# Recognizing a basic surface on an HNH domain

A surface rich in lysine, arginine and histidine poses an awkward chemical problem. Its side chains are flexible or polar and already well served by water, so a binder must replace that water with partners of suitable charge, shape and reach. The target here, an HNH domain-containing protein from Bacillaceae, presents such a surface.

Target sequence: MRLDLEPVRSVAKPNHKRQSKLRAQRGKFPNAVRAEIKKHFQDTCQECGGKGIHIHHVQPKGSGVGRGVFTNGLLLCNKCHRWIHDEPSQKRLKYWQEVFRKKHGPNYYKDYEDLKREAWEKSNALGN

The starting design is a helical minibinder of 82 residues.

Starting sequence: QSEEEIREELDELFEQLRELVREVDPDAIDEANDFIRAIRYNKGLSLEEKLEAAAYVMENIEYPPSELYDLLEKIIEVAAQQ

The two are predicted to dock like this:
């Protein structure tokens, strides 16, 4: 499957690898979302005030199942993105997670499909 | 130095990039290949455009190691000699 907003993708032979790529696509920020994030932060790195280039997943894409949604993107310069990941206590990573949780709620990193599935599971757990 | 030497150095660095991305996060290999194609085939890219393409690779890797930042910066530096 080719993403509309990305450069030409290589197509692997189908099966488990293709399904893994499709799942990974929900973690990628589409170009329209990238543009909105950059506009929201006025092209400014939120750590140092310099030019923002990198959109950091506040909730991690893979292990945290963070989605490429507006409410999961923080604009940083490459230097600050490198620094925030290199810090051993993960203090700045956790700080931004709490900021986003307070601003956007506990579901800040979820997309519509996550929310729809969770609503269905909650309904079924109650026996409805 | 000569255009051929620059091209050879870039090709070595591109292969190092592919190997590193496959090791760290193979789901980002398409983004790495797109960056490589942009550098290889579009010598008119501005520094800002090159940096944005590199940032796109890194943002699609969950925990980008320091080696990845260094490698992407080196590629851009060598490409500026073209």
């Amino acid at each position: 499957m080719r993403l509309d907003l990305e450069p030409v993708r290589s197509v692997a032979k189908p099966n488990h690898k293709r399904q893994s790529k499709l799942r990974a696509q929900r973690g990628k920020f589409p170009n329209a979302v990238r543009a909105e994030i950059k506009k929201h932060f006025q092209d400014t790195c939120q750590e140092c005030g310099g030019k923002g280039i990198h959109i950091h997943h506040v909730q991690p894409k893979g292990s945290g199942v963070g989605r490429g949604v507006f409410t999961n993107g923080l604009l940083l310069c490459n230097k600050c993105h490198r620094w925030i990941h290199d810090e051993p206590s993960q203090k700045r990573l956790k700080y931004w997670q709490e900021v986003f949780r307070k601003k956007h709620g506990p579901n800040y990193y979820k997309d519509y499909e996550d929310l729809k599935r969770e609503a269905w599971e909650k309904s079924n757990a109650l026996g409805n | 130095q000569s255009e051929e030497e620059i091209r050879e150095e870039l090709d070595e660095l591109f292969e190092q990039l592919r190997e590193l991305v496959r090791e760290v996060d193979p789901d980002a290999i398409d983004e790495a290949n797109d960056f490589i194609r942009a550098i290889r085939y579009n010598k008119g890219l501005s520094l800002e455009e090159k940096l944005e393409a590199a940032a796109y690779v890194m943002e699609n890797i969950e925990y980008p190691p320091s080696e990845l930042y260094d490698l992407l910066e080196k590629i851009i530096e060598v490409a500026a000699q073209q």

All structures here are computer models, and effects on binding are predicted from their interfaces without any measurement.

At the outset, helix 2 of the binder lies beside target K21 and K28. Helix 4 crosses target R34 and the strand containing I53, H54 and I55, the following loop meets target residues 60 to 63, and helix 5 faces target H81 and R82. Each mutant is made from the current lead, the best design so far, and is compared with it. Edits always refer to the binder.

## E59N

With E59N, the mutant comes out far behind the starting design in the prediction. Binder E59, on helix 4, forms a salt bridge with target R34, rests against H54 and I55, and hydrogen-bonds to the I55 backbone. Asparagine is shorter and neutral, and the model cannot place this mutant reliably. Losing the charge that pairs with R34 is a plausible cause, although reach changes too. E59 stays.

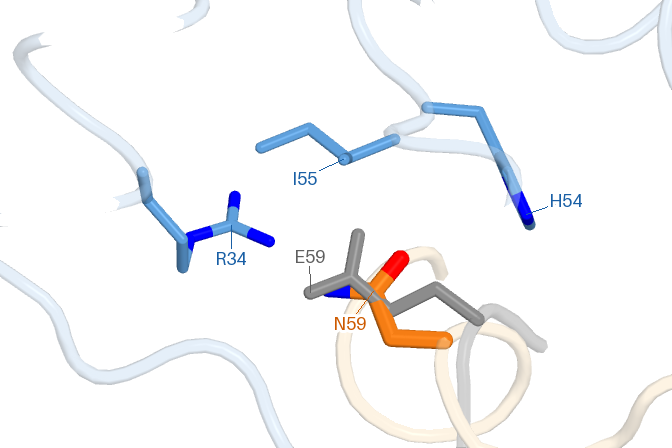
E59N near target R34, H54 and I55, with the mutant overlaid on the earlier pose, the old side chain gray, the new one orange and target residues blue. The close-ups each come from a single predicted structure, whose polar contacts are dashed; the text goes by what most predictions agree on, which may be fewer bonds.

## E62H

The modelled interaction gets weaker with E62H. In the loop after helix 4, binder E62 lies along target P60, G62 and S63, hydrogen-bonding to the backbone of the latter two and to the S63 side chain. Histidine keeps only a contact with G62, and binder A55 and P64 each lose a contact as well. The ring seems a poor substitute for a carboxylate, which can accept several hydrogen bonds at once. The edit is dropped.

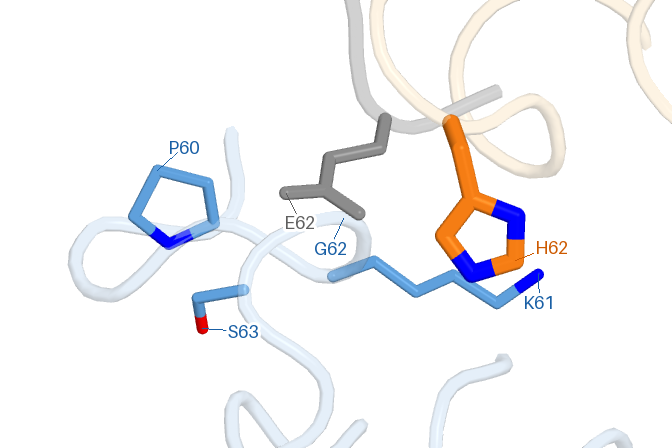
E62H beside target P60, K61, G62 and S63.

## I29Y and E62D

Together, I29Y and E62D come out far ahead in the prediction. Position 29, on helix 2, makes no lasting target contact as either residue. The shorter D62 trades the glutamate's contacts for a salt bridge with target K61, and the binder shifts. Binder Y69, L72 and E73 on helix 5 all gain contacts with target N78, while a few others lapse, including the backbone hydrogen bond from binder E59 to target H57.

The new seating may explain the gain, but neither edit is tested alone, and the tyrosine could act indirectly. Both are carried into the new lead.

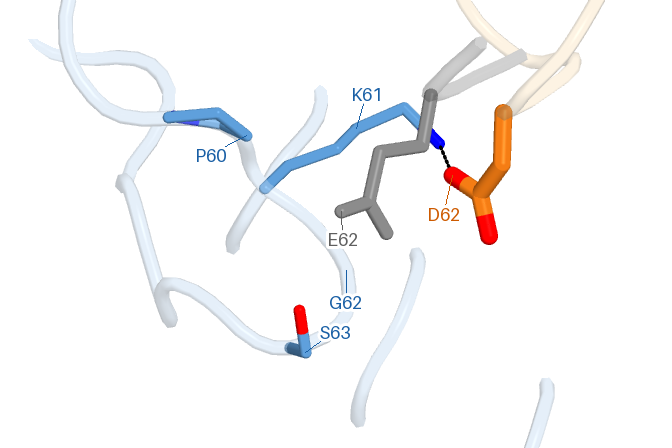
E62D beside target P60, K61, G62 and S63.

## E73K and I76S

Combining E73K with I76S makes the modelled interaction much weaker. In helix 5 of the current lead, E73 hydrogen-bonds to target N78 and forms a salt bridge with K79, while I76 leans on target I53. The mutant has no dependable placement. Lysine would bring a positive charge toward K79, and serine would remove a hydrophobic contact, so either could be responsible. Neither is kept.

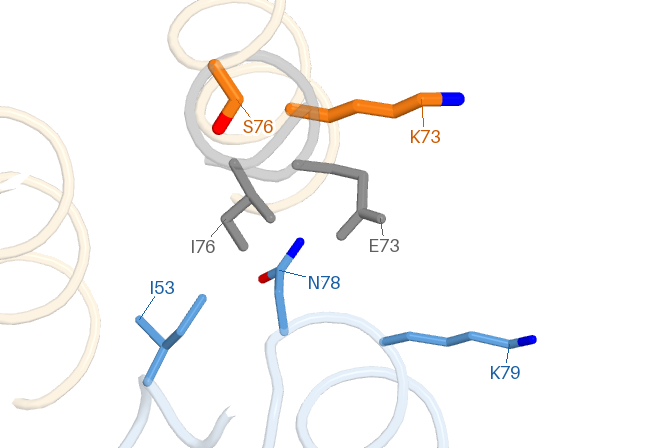
E73K and I76S with target I53, N78 and K79.

## E31D

E31D moves the design ahead in the prediction. Binder E31, on helix 2, forms a salt bridge with target K28, whereas D31 pairs with both K28 and K21. The charge is unchanged, so the benefit probably comes from geometry, with the shorter side chain holding its carboxylate within reach of two lysines. This mutant becomes the current lead.

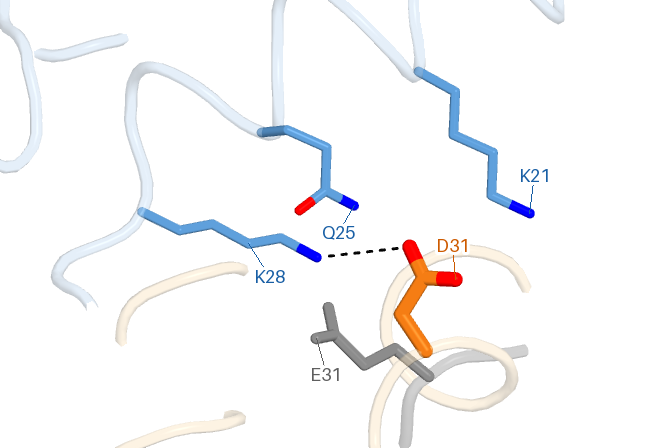
E31D among target K21, Q25 and K28.

## E52L and A55L

The double mutant E52L and A55L falls far behind in the prediction. On helix 4 of the current lead, E52 forms salt bridges with target R34 and K38, and A55 just grazes R34, I53 and H54. With two leucines, the model finds no convincing arrangement. One edit removes a partner for two positive charges and the other may crowd the target strand, but their effects cannot be separated. Both are discarded.

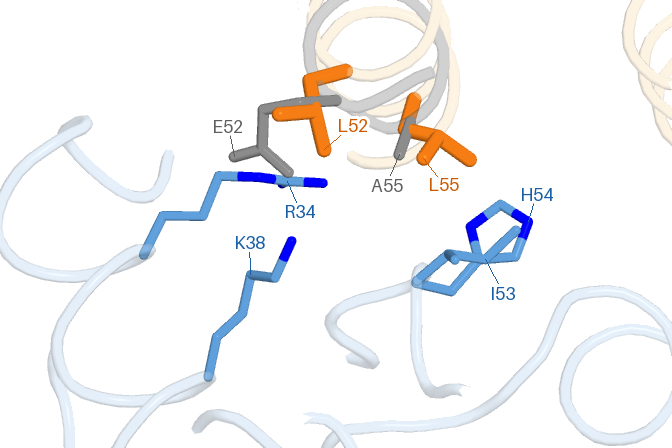
E52L and A55L facing target R34, K38, I53 and H54.

## L72F

L72F greatly weakens the modelled interaction. Binder L72, on helix 5, sits against target N78, but the larger phenylalanine has no consistent target contact. The binder shifts, gaining contacts with target H54, H57 and P60 while losing the salt bridge from D31 to target K21, the backbone hydrogen bond from Y69 to target N78, and the close fit of E73 against target K79. The rigid ring apparently does not suit the seating that leucine allows. L72 is retained.

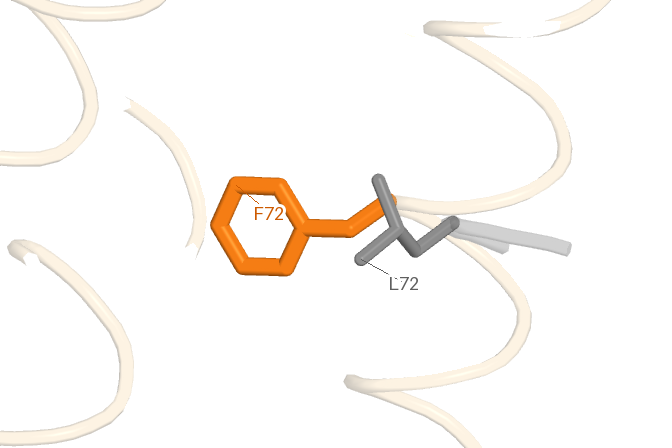
L72F, with the earlier binder overlaid on the new pose and no target residue near enough to be drawn.

## Y69F and E73D

The prediction puts Y69F with E73D far behind the current lead. Both positions are on helix 5. Binder F69 still lies against target H81 and R82 and adds H85, but without a hydroxyl it loses the tyrosine's hydrogen bond to H81. D73 keeps the hydrogen bond to target N78 and moves its salt bridge from K79 to R82. Binder E59 also loses its snug contact with target I55. The missing hydroxyl is a reasonable suspect, though this pair alone cannot establish that. The lead is unchanged.

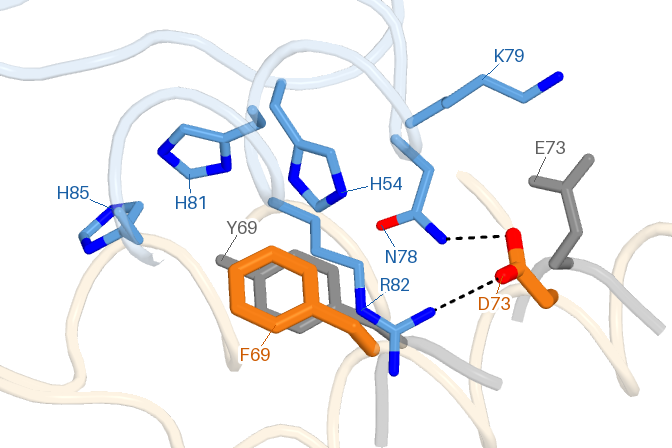
Y69F and E73D with target H54, N78, K79, H81, R82 and H85.

## A28Q

After A28Q, the modelled interaction is weaker. Binder A28, on helix 2, has no regular contact with the target. Glutamine only brushes target K28, and nearby binder D31 loses its salt bridge with target K21. The longer side chain may disturb that charge pairing while offering little in return. Alanine stays.

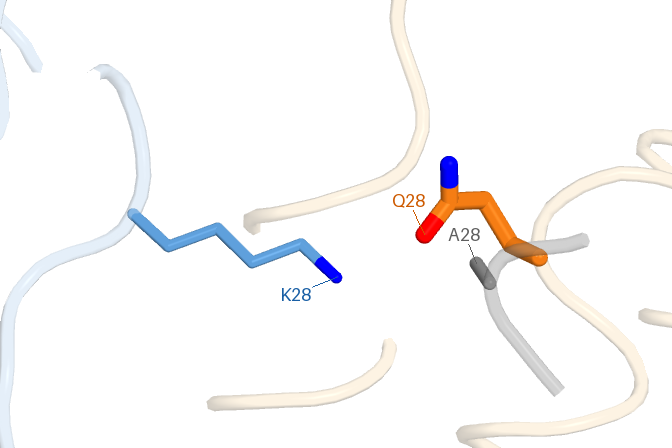
A28Q beside target K28.

## Y56R

Y56R comes out behind in the prediction. Binder Y56, on helix 4, lies against target R34. Arginine preserves that contact and adds a hydrogen bond to target N31, but places its own positive charge close to R34. The binder shifts, gaining contacts along the target strand while losing the D31 bridge to target K21 and two contacts with target N78. Repulsion between the arginines may outweigh the new hydrogen bond. The tyrosine is kept.

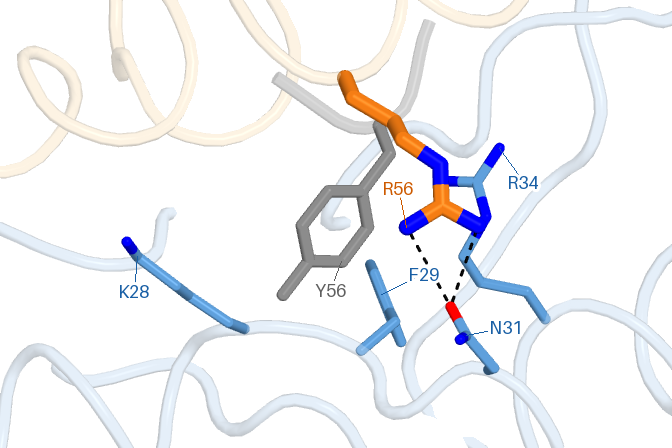
Y56R near target K28, F29, N31 and R34.

## A55W and E59Y

With A55W and E59Y, the modelled interaction becomes far weaker. These positions lie one turn apart on helix 4, where A55 lightly meets target R34, I53 and H54, and E59 links R34 to the I55 backbone. The mutant cannot be positioned with any certainty. Two large rings may overfill the space, and tyrosine also lacks the charge to pair with R34. Neither can be blamed individually, and neither is kept.

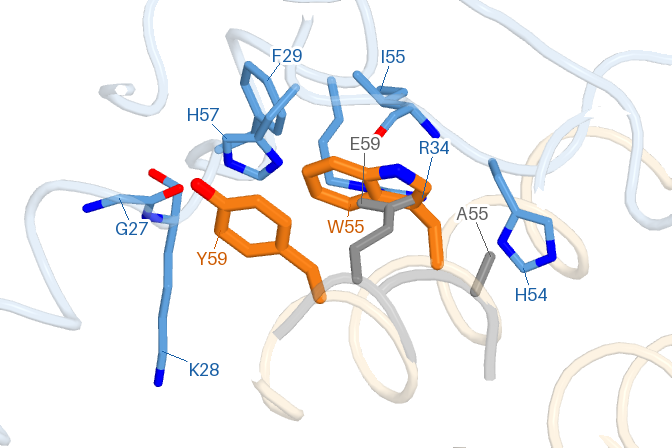
A55W and E59Y, overlaid on the earlier pose, with target G27, K28, F29, R34, H54, I55 and H57.

## E59K

E59K leaves the mutant far behind in the prediction. In place of the glutamate that pairs with target R34 and accepts a hydrogen bond from the I55 backbone, the binder now offers a positively charged donor. No trustworthy placement emerges. Together with the asparagine mutant, this suggests that the site needs a negative charge. The edit is rejected.

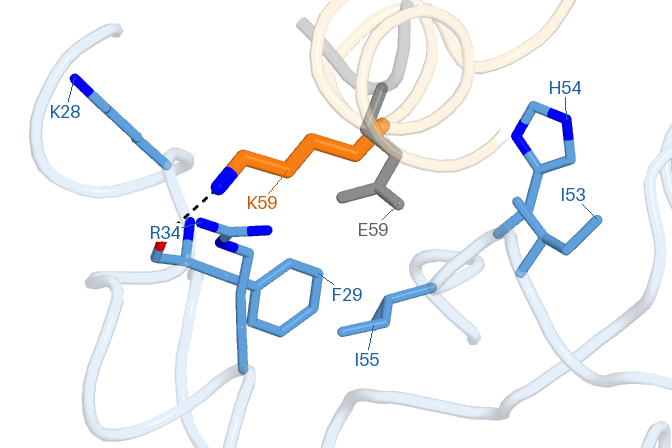
E59K with target K28, F29, R34, I53, H54 and I55.

## E59D

The modelled interaction gets stronger with E59D. Binder D59 keeps the salt bridge with target R34 and both contacts with I55, and it now also rests against H54 and hydrogen-bonds to it. The shorter acid seems to fit this cluster of partners more closely. Asparagine has nearly the same shape yet fares much worse, albeit in the starting design, which points to charge as the requirement and length as the refinement. D59 joins the current lead.

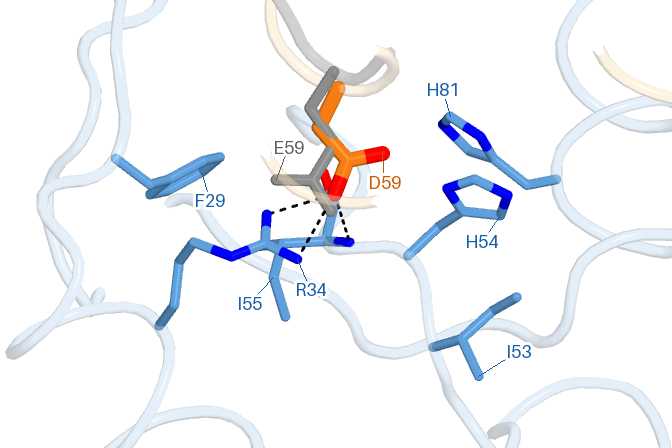
E59D with target F29, R34, I53, H54, I55 and H81.

## D30E and E73D

D30E with E73D comes out about level in the prediction. Binder position 30, on helix 2, has no persistent target contact with either acid. D73 preserves the glutamate's hydrogen bond to target N78 and salt bridge with K79, and binder S66 gains a hydrogen bond to target R82. The interface changes little, and the current lead stands.

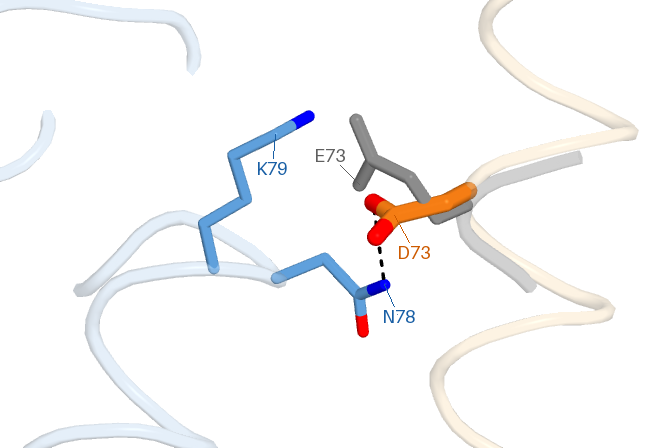
E73D beside target N78 and K79.

## N60E and E73Y

Pairing N60E with E73Y weakens the modelled interaction by a wide margin. On helix 4, binder E60 keeps the asparagine's contact with target K28 and adds hydrogen bonds involving the F29 backbone and K61. On helix 5, however, Y73 only skims target H54 and N78, giving up the N78 hydrogen bond and the K79 salt bridge.

Despite some new contacts elsewhere, the bridges from binder E52 to target R34 and from binder D62 to target K61 also disappear. The loss of three salt bridges could explain the result, though it cannot be assigned to one edit. Both are dropped.

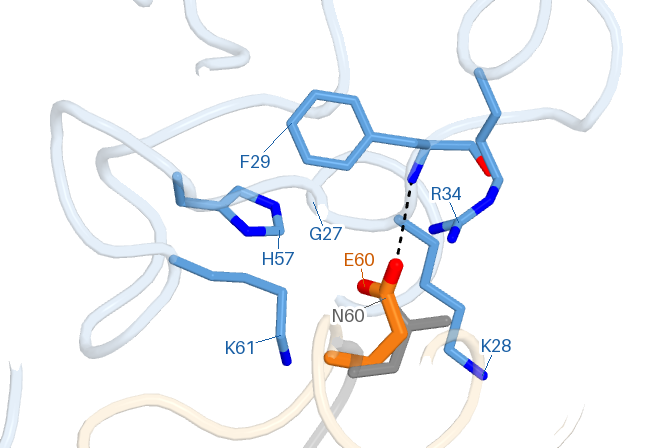
N60E with target G27, K28, F29, R34, H57 and K61.

## E73D

On its own, E73D leaves the modelled interaction essentially unchanged. Binder D73 again holds target N78 and K79, and binder S66 again gains a hydrogen bond to target R82. Either acid appears to serve here. That makes Y69F the likelier cause of the earlier double mutant's decline, although that lead still had E59. E73 remains.

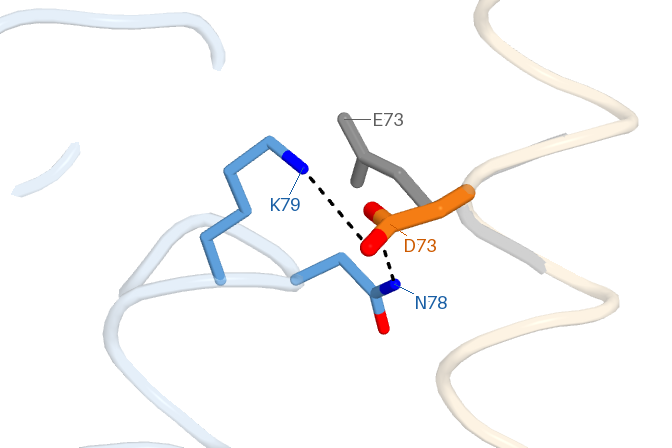
E73D with target N78 and K79.

## What this target wants from a binder

The best design carries I29Y, E31D, E59D and E62D. It comes out far ahead of the start in the prediction, with a confidently modelled interface.

Final sequence: QSEEEIREELDELFEQLRELVREVDPDAYDDANDFIRAIRYNKGLSLEEKLEAAAYVMDNIDYPPSELYDLLEKIIEVAAQQ

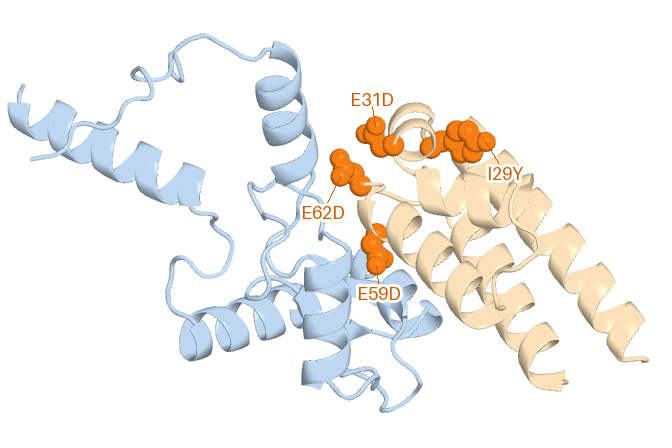
The whole final complex, with the target pale blue, the binder pale orange and side chains that differ from the start as orange spheres.

The predictions favor carboxylates placed accurately against the target's positive charges. Binder position 59 has the clearest requirement: an acid, preferably aspartate, that joins target R34, H54 and the I55 backbone. Aspartate is also favored at binder position 31, where it pairs with target K28, although its bridge to K21 does not persist in the final model. Binder D62 pairs with target K61, but its benefit cannot be separated from that of Y29. Shorter is not always better, since either acid suits binder position 73 opposite target N78 and K79. Binder E48, E52 and D70 complete the charge pattern, meeting target K51, the R34 and K38 pair, and R82, respectively.

Among the binder's uncharged residues, the predictions favor tyrosine at 56 against target R34, leucine at 72 against target I53 and N78, and probably tyrosine at 69, whose hydroxyl reaches target H81. They disfavor removing the charge at 59, placing positive side chains beside target R34, and introducing histidine at 62, glutamine at 28 or phenylalanine at 72. Bulk at 55 and nonacidic residues at 52 or 73 also deserve caution, though that evidence comes only from paired edits.